# Side-chain replacements in a minibinder against FMN reductase

The target was FMN reductase from Bacillales, possibly a single domain of it: MAKVTIINGSPTPGSRLTAVLSLTEELLGKEGFEVRHLNVGELPPEDLIHTKFESGAIVKANAMVAEADAVVVASPVYQASYTGVLKTFLDLIPQKGLAGKVVLPLFIGGSLAHLLTIDYALKPVLSVLGARYILGGVYTVDSQVVRKEEGGYEIAEELKLRLEENVKELVRETKLRQQSS

The starting design was a 72-residue minibinder: QSKYERAEDYIRASFRKLQRYRANGEVSAEQFMELLGRLQARFEPLLEENDYEVTAEQFEEIFDEVMAEFLQ

The predicted pose of the binder on its target:
């Protein structure tokens, strides 16, 4: 069974990004993937800030990444980039820790004008960590995820279809690499 | 192809065009980062004012204007 780890770089629970990731997890599960959710914001801040590579929490988080065949890297746009929270965990991933994995970026922001943060900020870091197969990703604009009066979020149909397409691509590429090994 | 996907294509095409300026030696690494910021600042209102119903020509015009202003 193929394994996917979602590295969630949002510092905020219950956000629009959470809704997008919940749908993504559902879609991956329907494809028969074992999905693990790594919420970076829930890791001990002291371990992240002071780079405690050997702490039990960090070792466990890194094991989730190491065991994954594919990784979803998710973040809201903060200051034209991914979050500092995400970077504190990426700094702790071992050399070549993303080698051999298919990576899907999932971003959310107020404007598509910051789309290129995936290309100029995230991908260089992923490449240093050994990622060689990085999908184009999905950039969600906040207006595509609308807060409902009764609670929760409504995801625009075109975004749902796009997530479905990207999940299928992730699944296909992951299975191809498993067969080739 | 949705209006968001078309807008993404136009944004990425602008980025690749700027990368070619950098690769050709027409802009420095510092100038590249400045121009990227200027392009993003121009793209944002274009996208919002048009509700993402945008054209490749609109992005090309912005690119040309930013380059002309910067390289004067």
């Amino acid at each position: 069974m193929a394994k996917v780890t979602i590295i969630n770089g949002s510092p905020t629970p219950g956000s629009r990004l959470t809704a997008v990731l919940s749908l993504t997890e559902e879609l991956l599960g329907k494809e028969g993937f074992e999905v693990r959710h790594l919420n970076v914001g829930e890791l001990p801040p002291e371990d992240l800030i002071h780079t405690k590579f050997e702490s039990g929490a960090i070792v466990k988080a890194n094991a989730m990444v190491a065991e994954a065949d594919a990784v979803v890297v998710a973040s809201p746009v903060y200051q034209a980039s991914y979050t500092g929270v995400l970077k504190t965990f990426l700094d702790l991933i071992p050399q070549k820790g993303l080698a051999g994995k298919v990576v899907l970026p999932l971003f959310i922001g107020g404007s598509l004008a910051h789309l290129l943060t995936i290309d100029y900020a995230l991908k260089p870091v992923l490449s240093v960590l050994g990622a060689r197969y990085i999908l184009g990703g999905v950039y969600t604009v906040d207006s595509q995820v609308v807060r409902k009066e009764e609670g929760g979020y409504e995801i625009a149909e075109e975004l749902k279809l796009r997530l479905e397409e990207n999940v299928k691509e992730l699944v296909r590429e992951t299975k191809l690499r498993q067969q080739s090994s | 192809q949705s209006k968001y996907e078309r807008a993404e294509d136009y944004i990425r095409a602008s980025f690749r065009k700027l990368q070619r300026y950098r690769a050709n030696g027409e802009v420095s690494a510092e100038q590249f980062m400045e121009l990227l910021g200027r392009l993003q600042a121009r793209f944002e209102p274009l996208l919002e004012e048009n509700d993402y119903e945008v054209t490749a020509e609109q992005f090309e015009e912005i690119f040309d204007e930013v380059m002309a202003e910067f390289l004067q």

The site centred on the target's hydrophobic Leu112, Ala113, Leu115 and Leu116, together with Tyr120, Val141 and the charged Asp119, Glu158 and Arg162. The binder met it with two helices and a loop residue, Tyr52. Throughout, residues numbered above 100 belong to the target and the rest to the binder.

Nothing was measured in a laboratory; all structures and outcomes were computed. Each step was compared with the parent sequence, meaning the best design up to that point.

## Step 1: Positions 5 and 52

With glutamate 5 changed to glutamine and tyrosine 52 to phenylalanine, predicted binding was weaker than in the parent sequence, which was retained. Gln5 exchanged a like-charge approach to Glu165 for a hydrogen bond. Phe52 still lay against Leu112 and Val141 but, lacking a hydroxyl, lost the hydrogen bond to Leu112's backbone. Neither replacement could be blamed individually.

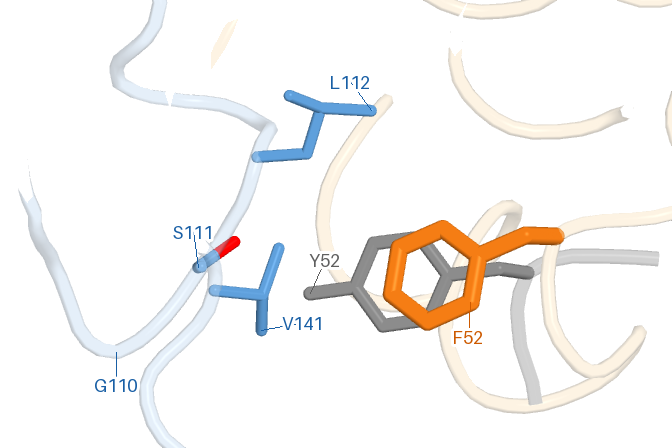
Tyrosine 52 to phenylalanine near Leu112 and Val141, with the old side chain gray, the new one orange and target residues blue. The close-ups each come from a single predicted structure, whose polar contacts are dashed; the text follows the consensus of the predictions, so the two can differ.

## Step 2: Positions 44, 52 and 53

Put simply, changing glutamate 44 to tyrosine, tyrosine 52 to isoleucine and glutamate 53 to aspartate made the binder stick far less tightly in the prediction. The variant could not be placed reliably and was dropped. Glu44 had rested against Ser111 and Ala113, and Tyr52 against Leu112, so the hold on that target loop may have suffered.

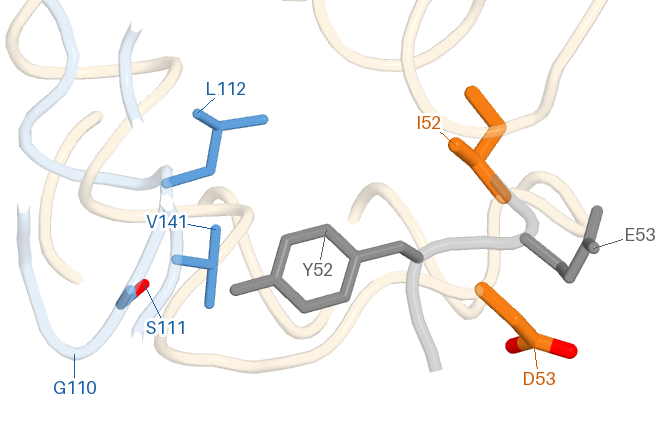
Tyrosine 52 to isoleucine and glutamate 53 to aspartate, overlaid on the parent's pose, with target Leu112 and Val141.

## Step 3: Position 44

Grafting the replacement of glutamate 44 to asparagine onto the parent sequence loosened its modelled grip, so glutamate stayed. Asn44 hydrogen-bonded to Ser111, and Gln40 to Ala113's backbone, but Tyr52 lost its bond to Leu112's backbone. The shorter side chain may have shifted the fit; new hydrogen bonds did not guarantee improvement.

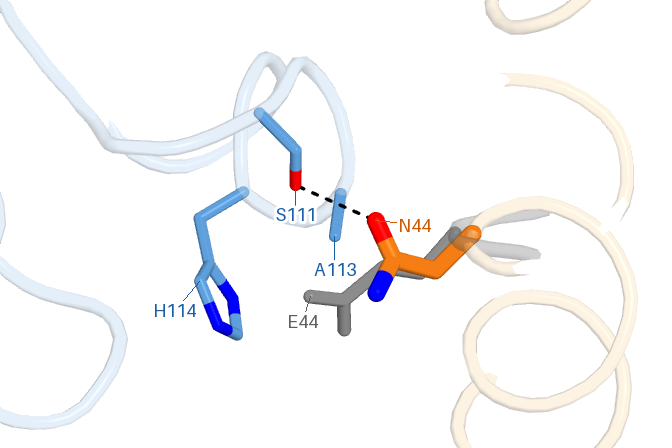
Glutamate 44 to asparagine beside target Ser111, Ala113 and His114.

## Step 4: Positions 2, 44 and 48

The takeaway for serine 2 to alanine, glutamate 44 to glutamine and glutamate 48 to aspartate was that predicted binding deteriorated, and none was kept. Gln44 touched Ser111 but no longer Ala113, and Glu8 parted from Leu112. Those losses perhaps outweighed a new contact between Leu36 and Leu116.

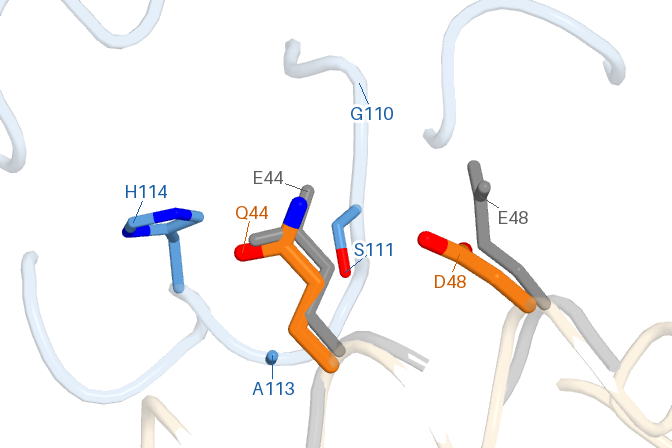
Glutamate 44 to glutamine and glutamate 48 to aspartate near target Ser111 and Ala113.

## Step 5: Positions 13 and 40

As far as predicted binding went, alanine 13 to glycine with glutamine 40 to methionine was beneficial, and both entered the parent sequence. Position 13 had no lasting target contact in either form. Gln40 had hydrogen-bonded to Tyr120, whereas Met40 packed against it. Methionine's flexible, nonpolar side chain suits aromatic rings, although this step alone could not apportion credit.

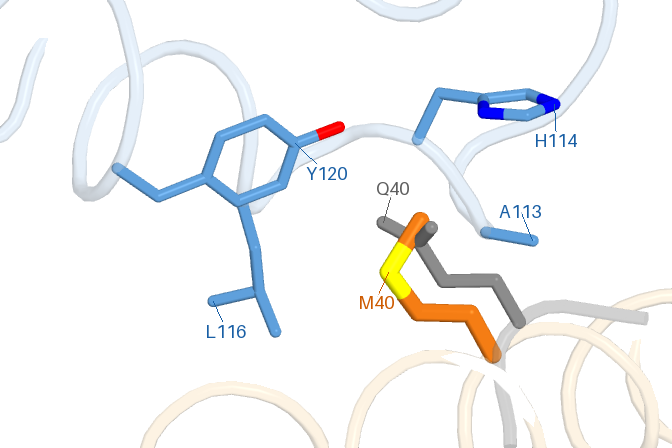
Glutamine 40 to methionine beside target His114, Leu116 and Tyr120.

## Step 6: Positions 4 and 47

In the variant carrying tyrosine 4 to arginine and leucine 47 to threonine, the computed bond with the target was weaker, so the parent sequence stood. Arg4 hydrogen-bonded to Gln144 and Tyr139's backbone, but left Val141 and brought positive charge near Arg162. The smaller Thr47 kept Leu112 and lost Ala113. Repulsion and reduced hydrophobic packing were both plausible costs.

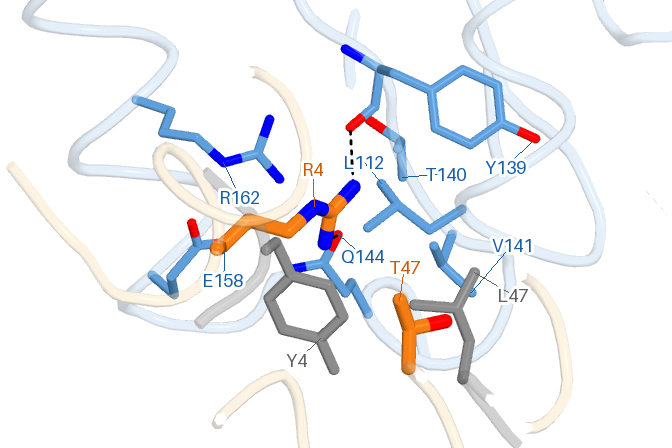
Tyrosine 4 to arginine and leucine 47 to threonine, with target Leu112, Val141 and Arg162.

## Step 7: Positions 4, 12 and 52

In short, tyrosine 4 to methionine, arginine 12 to methionine and tyrosine 52 to tryptophan made the modelled attachment far weaker. No dependable arrangement emerged, and the set was discarded. Arg12 had formed a salt bridge with Asp119 and a hydrogen bond to Gly136's backbone. Methionine could supply neither, though replacing the tyrosines beside Val141 may also have mattered.

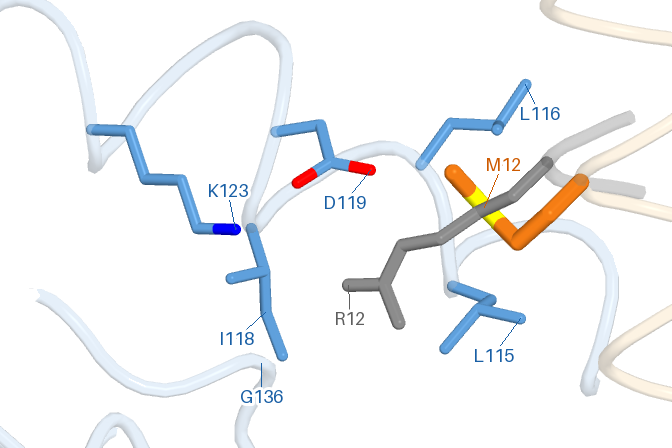
Arginine 12 to methionine near target Leu115, Asp119 and Gly136.

## Step 8: Position 15

Changing phenylalanine 15 to tyrosine in the parent sequence improved its predicted grip, and the replacement was carried forward. In the parent, Phe15 had touched only Leu116; Tyr15 also reached Asp119. A ring tipped with a hydroxyl probably suited this boundary between hydrophobic and charged surface, although the contact seen was packing rather than a hydrogen bond.

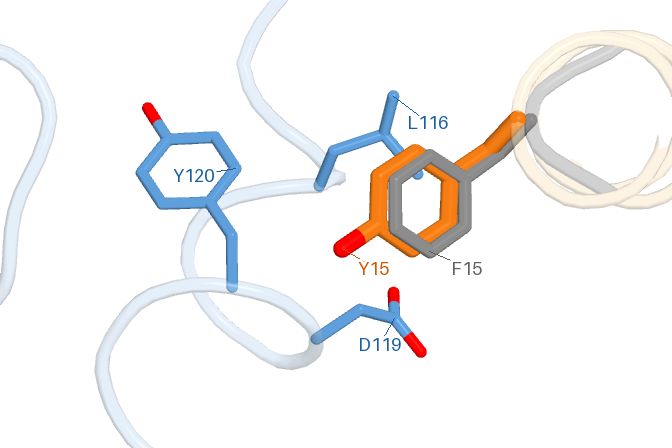
Phenylalanine 15 to tyrosine beside target Leu116, Asp119 and Tyr120.

## Step 9: Positions 8, 44 and 52

For glutamate 8 to phenylalanine, glutamate 44 to histidine and tyrosine 52 to valine, the upshot was that predicted binding deteriorated sharply. The binder's position became uncertain, and the parent sequence stayed. Glu8 had lain across Leu112 and Leu115 while pairing with Arg162. Losing that salt bridge was a likely contributor, though not isolated here.

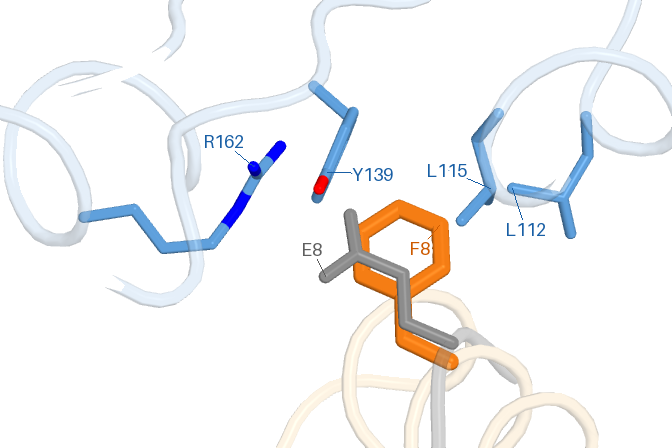
Glutamate 8 to phenylalanine near target Leu112, Leu115 and Arg162.

## Step 10: Positions 4, 47 and 52

In terms of computed binding, tyrosine 4 to alanine, leucine 47 to lysine and tyrosine 52 to glutamine were together highly detrimental and were not adopted. The old side chains had covered Leu112, Ala113 and Val141. Small or polar substitutes presumably matched that greasy surface poorly, but there was no trustworthy complex to inspect.

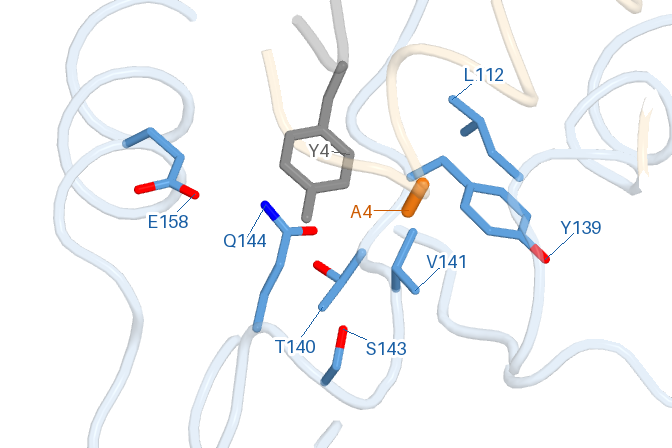
Tyrosine 4 to alanine, overlaid on the parent's pose, near target Val141 and Gln144.

## Step 11: Positions 12 and 47

With arginine 12 changed to glutamate and leucine 47 to serine, the expected bond was far weaker than in the parent sequence, which remained. No clear binding position was found. The reversed charge would have faced Asp119 with another acid, while serine offered little to replace leucine against Leu112 and Ala113. Either could have contributed.

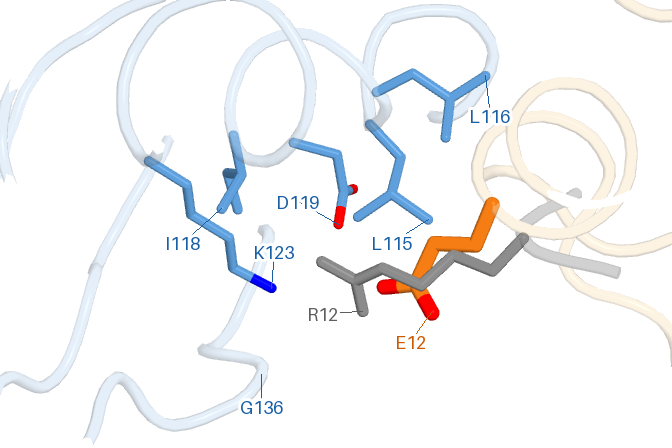
Arginine 12 to glutamate, overlaid on the parent's pose, near target Asp119 and Lys123.

## Step 12: Positions 22, 48 and 52

Simply put, arginine 22 to leucine, glutamate 48 to alanine and tyrosine 52 to isoleucine made the modelled binder stick less tightly, and all were dropped. Positions 22 and 48 made no persistent target contact. Ile52 lost Val141 and only grazed Leu112. Ser2 gained a hydrogen bond to Glu158, but Glu5 lost its salt bridge to Arg162, Met40 left His114 and Glu44 left Ser111. No single cause stood out.

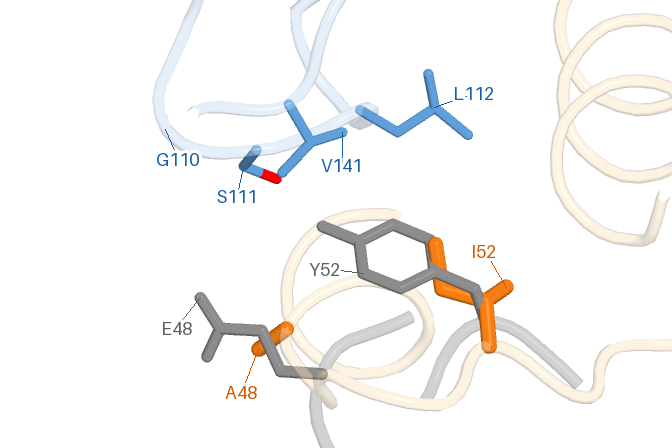
Tyrosine 52 to isoleucine and glutamate 48 to alanine near target Ser111, Leu112 and Val141.

## Step 13: Positions 11 and 52

Grafting isoleucine 11 to tyrosine and tyrosine 52 to glutamate onto the parent sequence greatly loosened its predicted grip, and neither was kept. Ile11 had nestled among Leu112, Leu115 and Leu116, whereas Tyr11 met only Leu116, and Glu52 disengaged. Glu8 also lost Leu112 and Arg12 lost Leu115, suggesting that the bulkier ring may have disrupted the central packing.

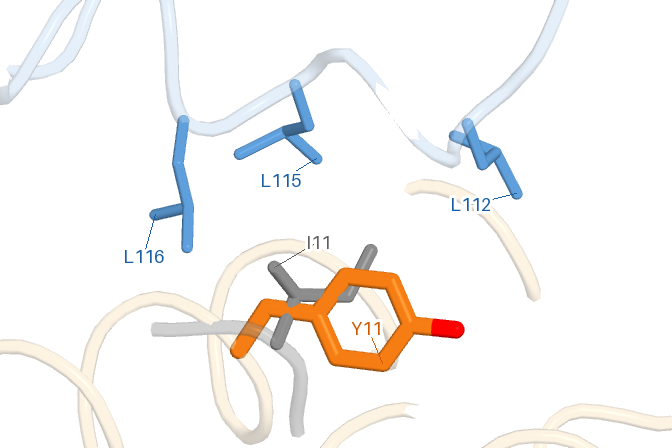
Isoleucine 11 to tyrosine beside target Leu112, Leu115 and Leu116.

## Step 14: Position 8

The takeaway for glutamate 8 to tyrosine was that computed binding deteriorated severely, so glutamate stayed. This replacement alone left the binder without a credible placement. Tyrosine could not reproduce the salt bridge to Arg162 and may have crowded Leu112 and Leu115, a reading that also fitted phenylalanine in step 9.

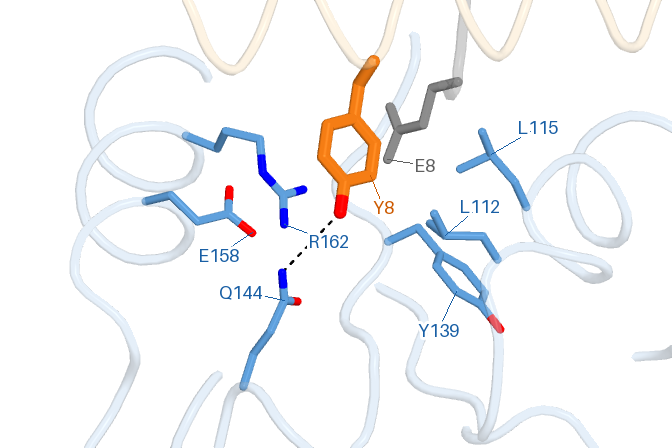
Glutamate 8 to tyrosine near target Leu112, Leu115 and Arg162.

## Step 15: Position 40

As far as predicted binding went, returning methionine 40 to glutamine was strongly detrimental, and methionine was retained. Met40 had packed against His114 and Tyr120. Gln40 merely brushed Ala113 and Leu116 without recovering its original bond to Tyr120, and Arg12 lost its bond to Gly136's backbone. This reversal isolated methionine's value, which probably came from packing against the rings.

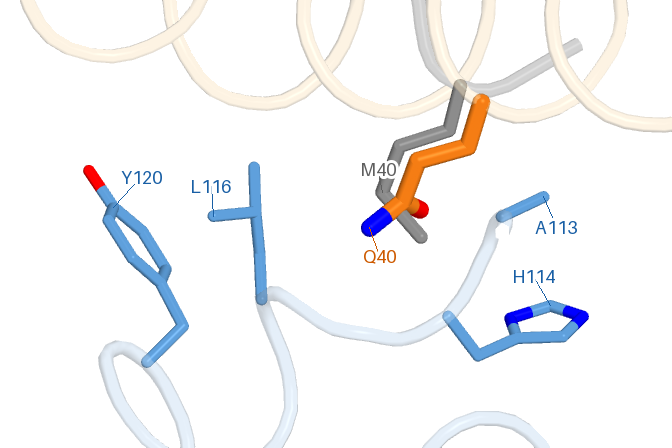
Methionine 40 to glutamine beside target Ala113, His114, Leu116 and Tyr120.

## Step 16: Position 4

In the tyrosine 4 to serine variant, modelled binding was weaker than in the parent sequence, which stood. Ser4 and Ser2 each hydrogen-bonded to Glu158, but the ring's contacts with Val141 and Gln144 disappeared. Polar bonds, which compete with water, apparently did not repay the lost packing.

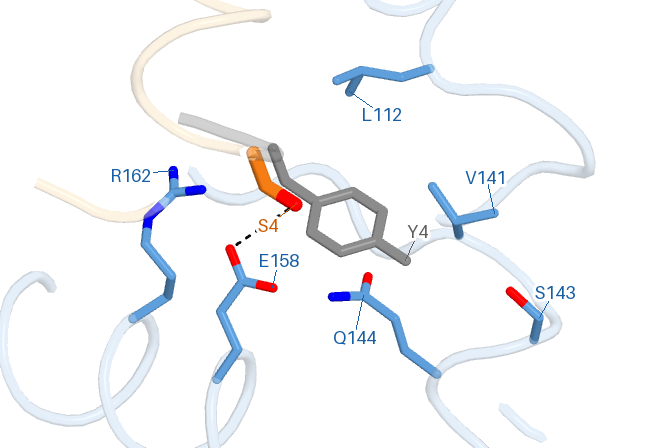
Tyrosine 4 to serine near target Val141, Gln144 and Glu158.

## Step 17: Positions 4, 13 and 52

Put simply, tyrosine 4 to phenylalanine, glycine 13 to serine and tyrosine 52 to valine made the binder stick more tightly in the prediction, and all joined the parent sequence. Phe4 kept Val141 and Gln144 and also touched Glu158, to which Ser2 hydrogen-bonded. Ser13 stayed clear of the target, Val52 only skimmed Leu112, and Glu5 lost its salt bridge to Arg162. These mixed changes did not clearly explain the gain.

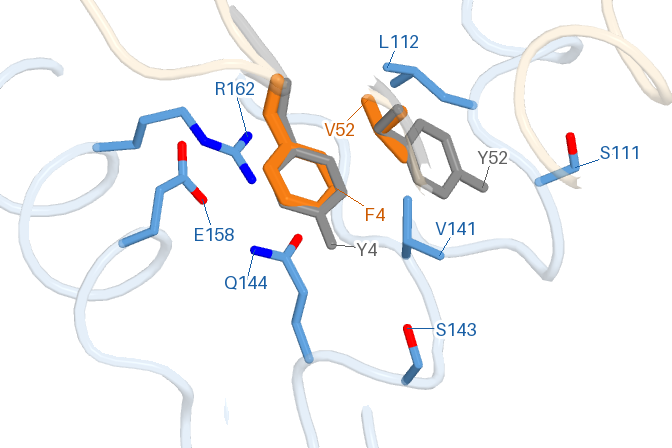
Tyrosine 4 to phenylalanine and tyrosine 52 to valine, with target Leu112, Val141, Gln144 and Glu158.

## Step 18: Positions 8, 11 and 44

Introducing glutamate 8 to tyrosine, isoleucine 11 to threonine and glutamate 44 to histidine greatly loosened the parent sequence's computed grip. The variant had no reliable orientation and was discarded. Tyr8 had been damaging alone in step 14, and the smaller, polar Thr11 may have further weakened packing against the target's leucines.

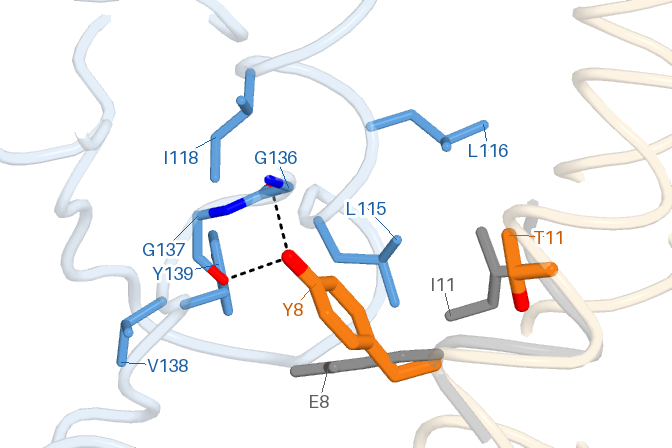
Glutamate 8 to tyrosine and isoleucine 11 to threonine, with target Leu115, Leu116 and Tyr139.

## The resulting design

The best design overall came from step 17: QSKFERAEDYIRSSYRKLQRYRANGEVSAEQFMELLGRLMARFEPLLEENDVEVTAEQFEEIFDEVMAEFLQ

It differed from the start by tyrosine 4 to phenylalanine, alanine 13 to serine, phenylalanine 15 to tyrosine, glutamine 40 to methionine and tyrosine 52 to valine. Its predicted binding was far better, and its interface was modelled with confidence.

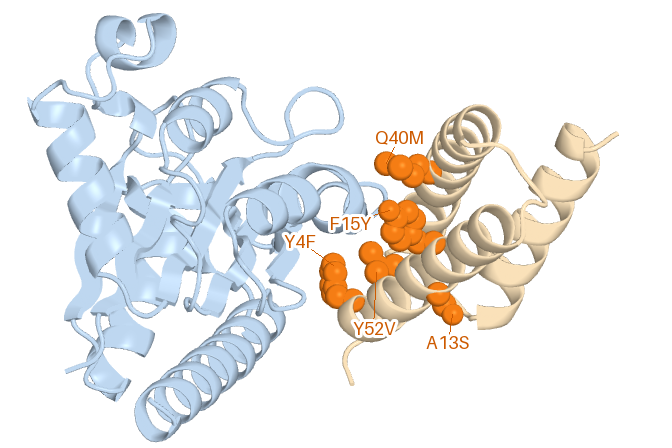
The final complex, with the target pale blue, the binder pale orange and side chains differing from the start as orange spheres.

## What this target wants from a binder

The predictions favored a hydrophobic centre flanked by matching charges. Aliphatic Ile11 and Leu47 covered the target's leucine-rich patch, while Glu8 paired with Arg162 and Arg12 with Asp119. Single replacements supported glutamate at 8 and 44, tyrosine at 15, methionine at 40 and an aromatic ring over serine at 4. Evidence for positions 11, 12 and 47 came only from combined replacements.

The predictions disfavored aromatic rings at 8, and combinations that removed Arg12, replaced Ile11 or made position 47 polar. Position 52 remained ambiguous: most variants changing it fared worse, yet the best carried valine there. Trading packing for extra hydrogen bonds generally did not pay in these models.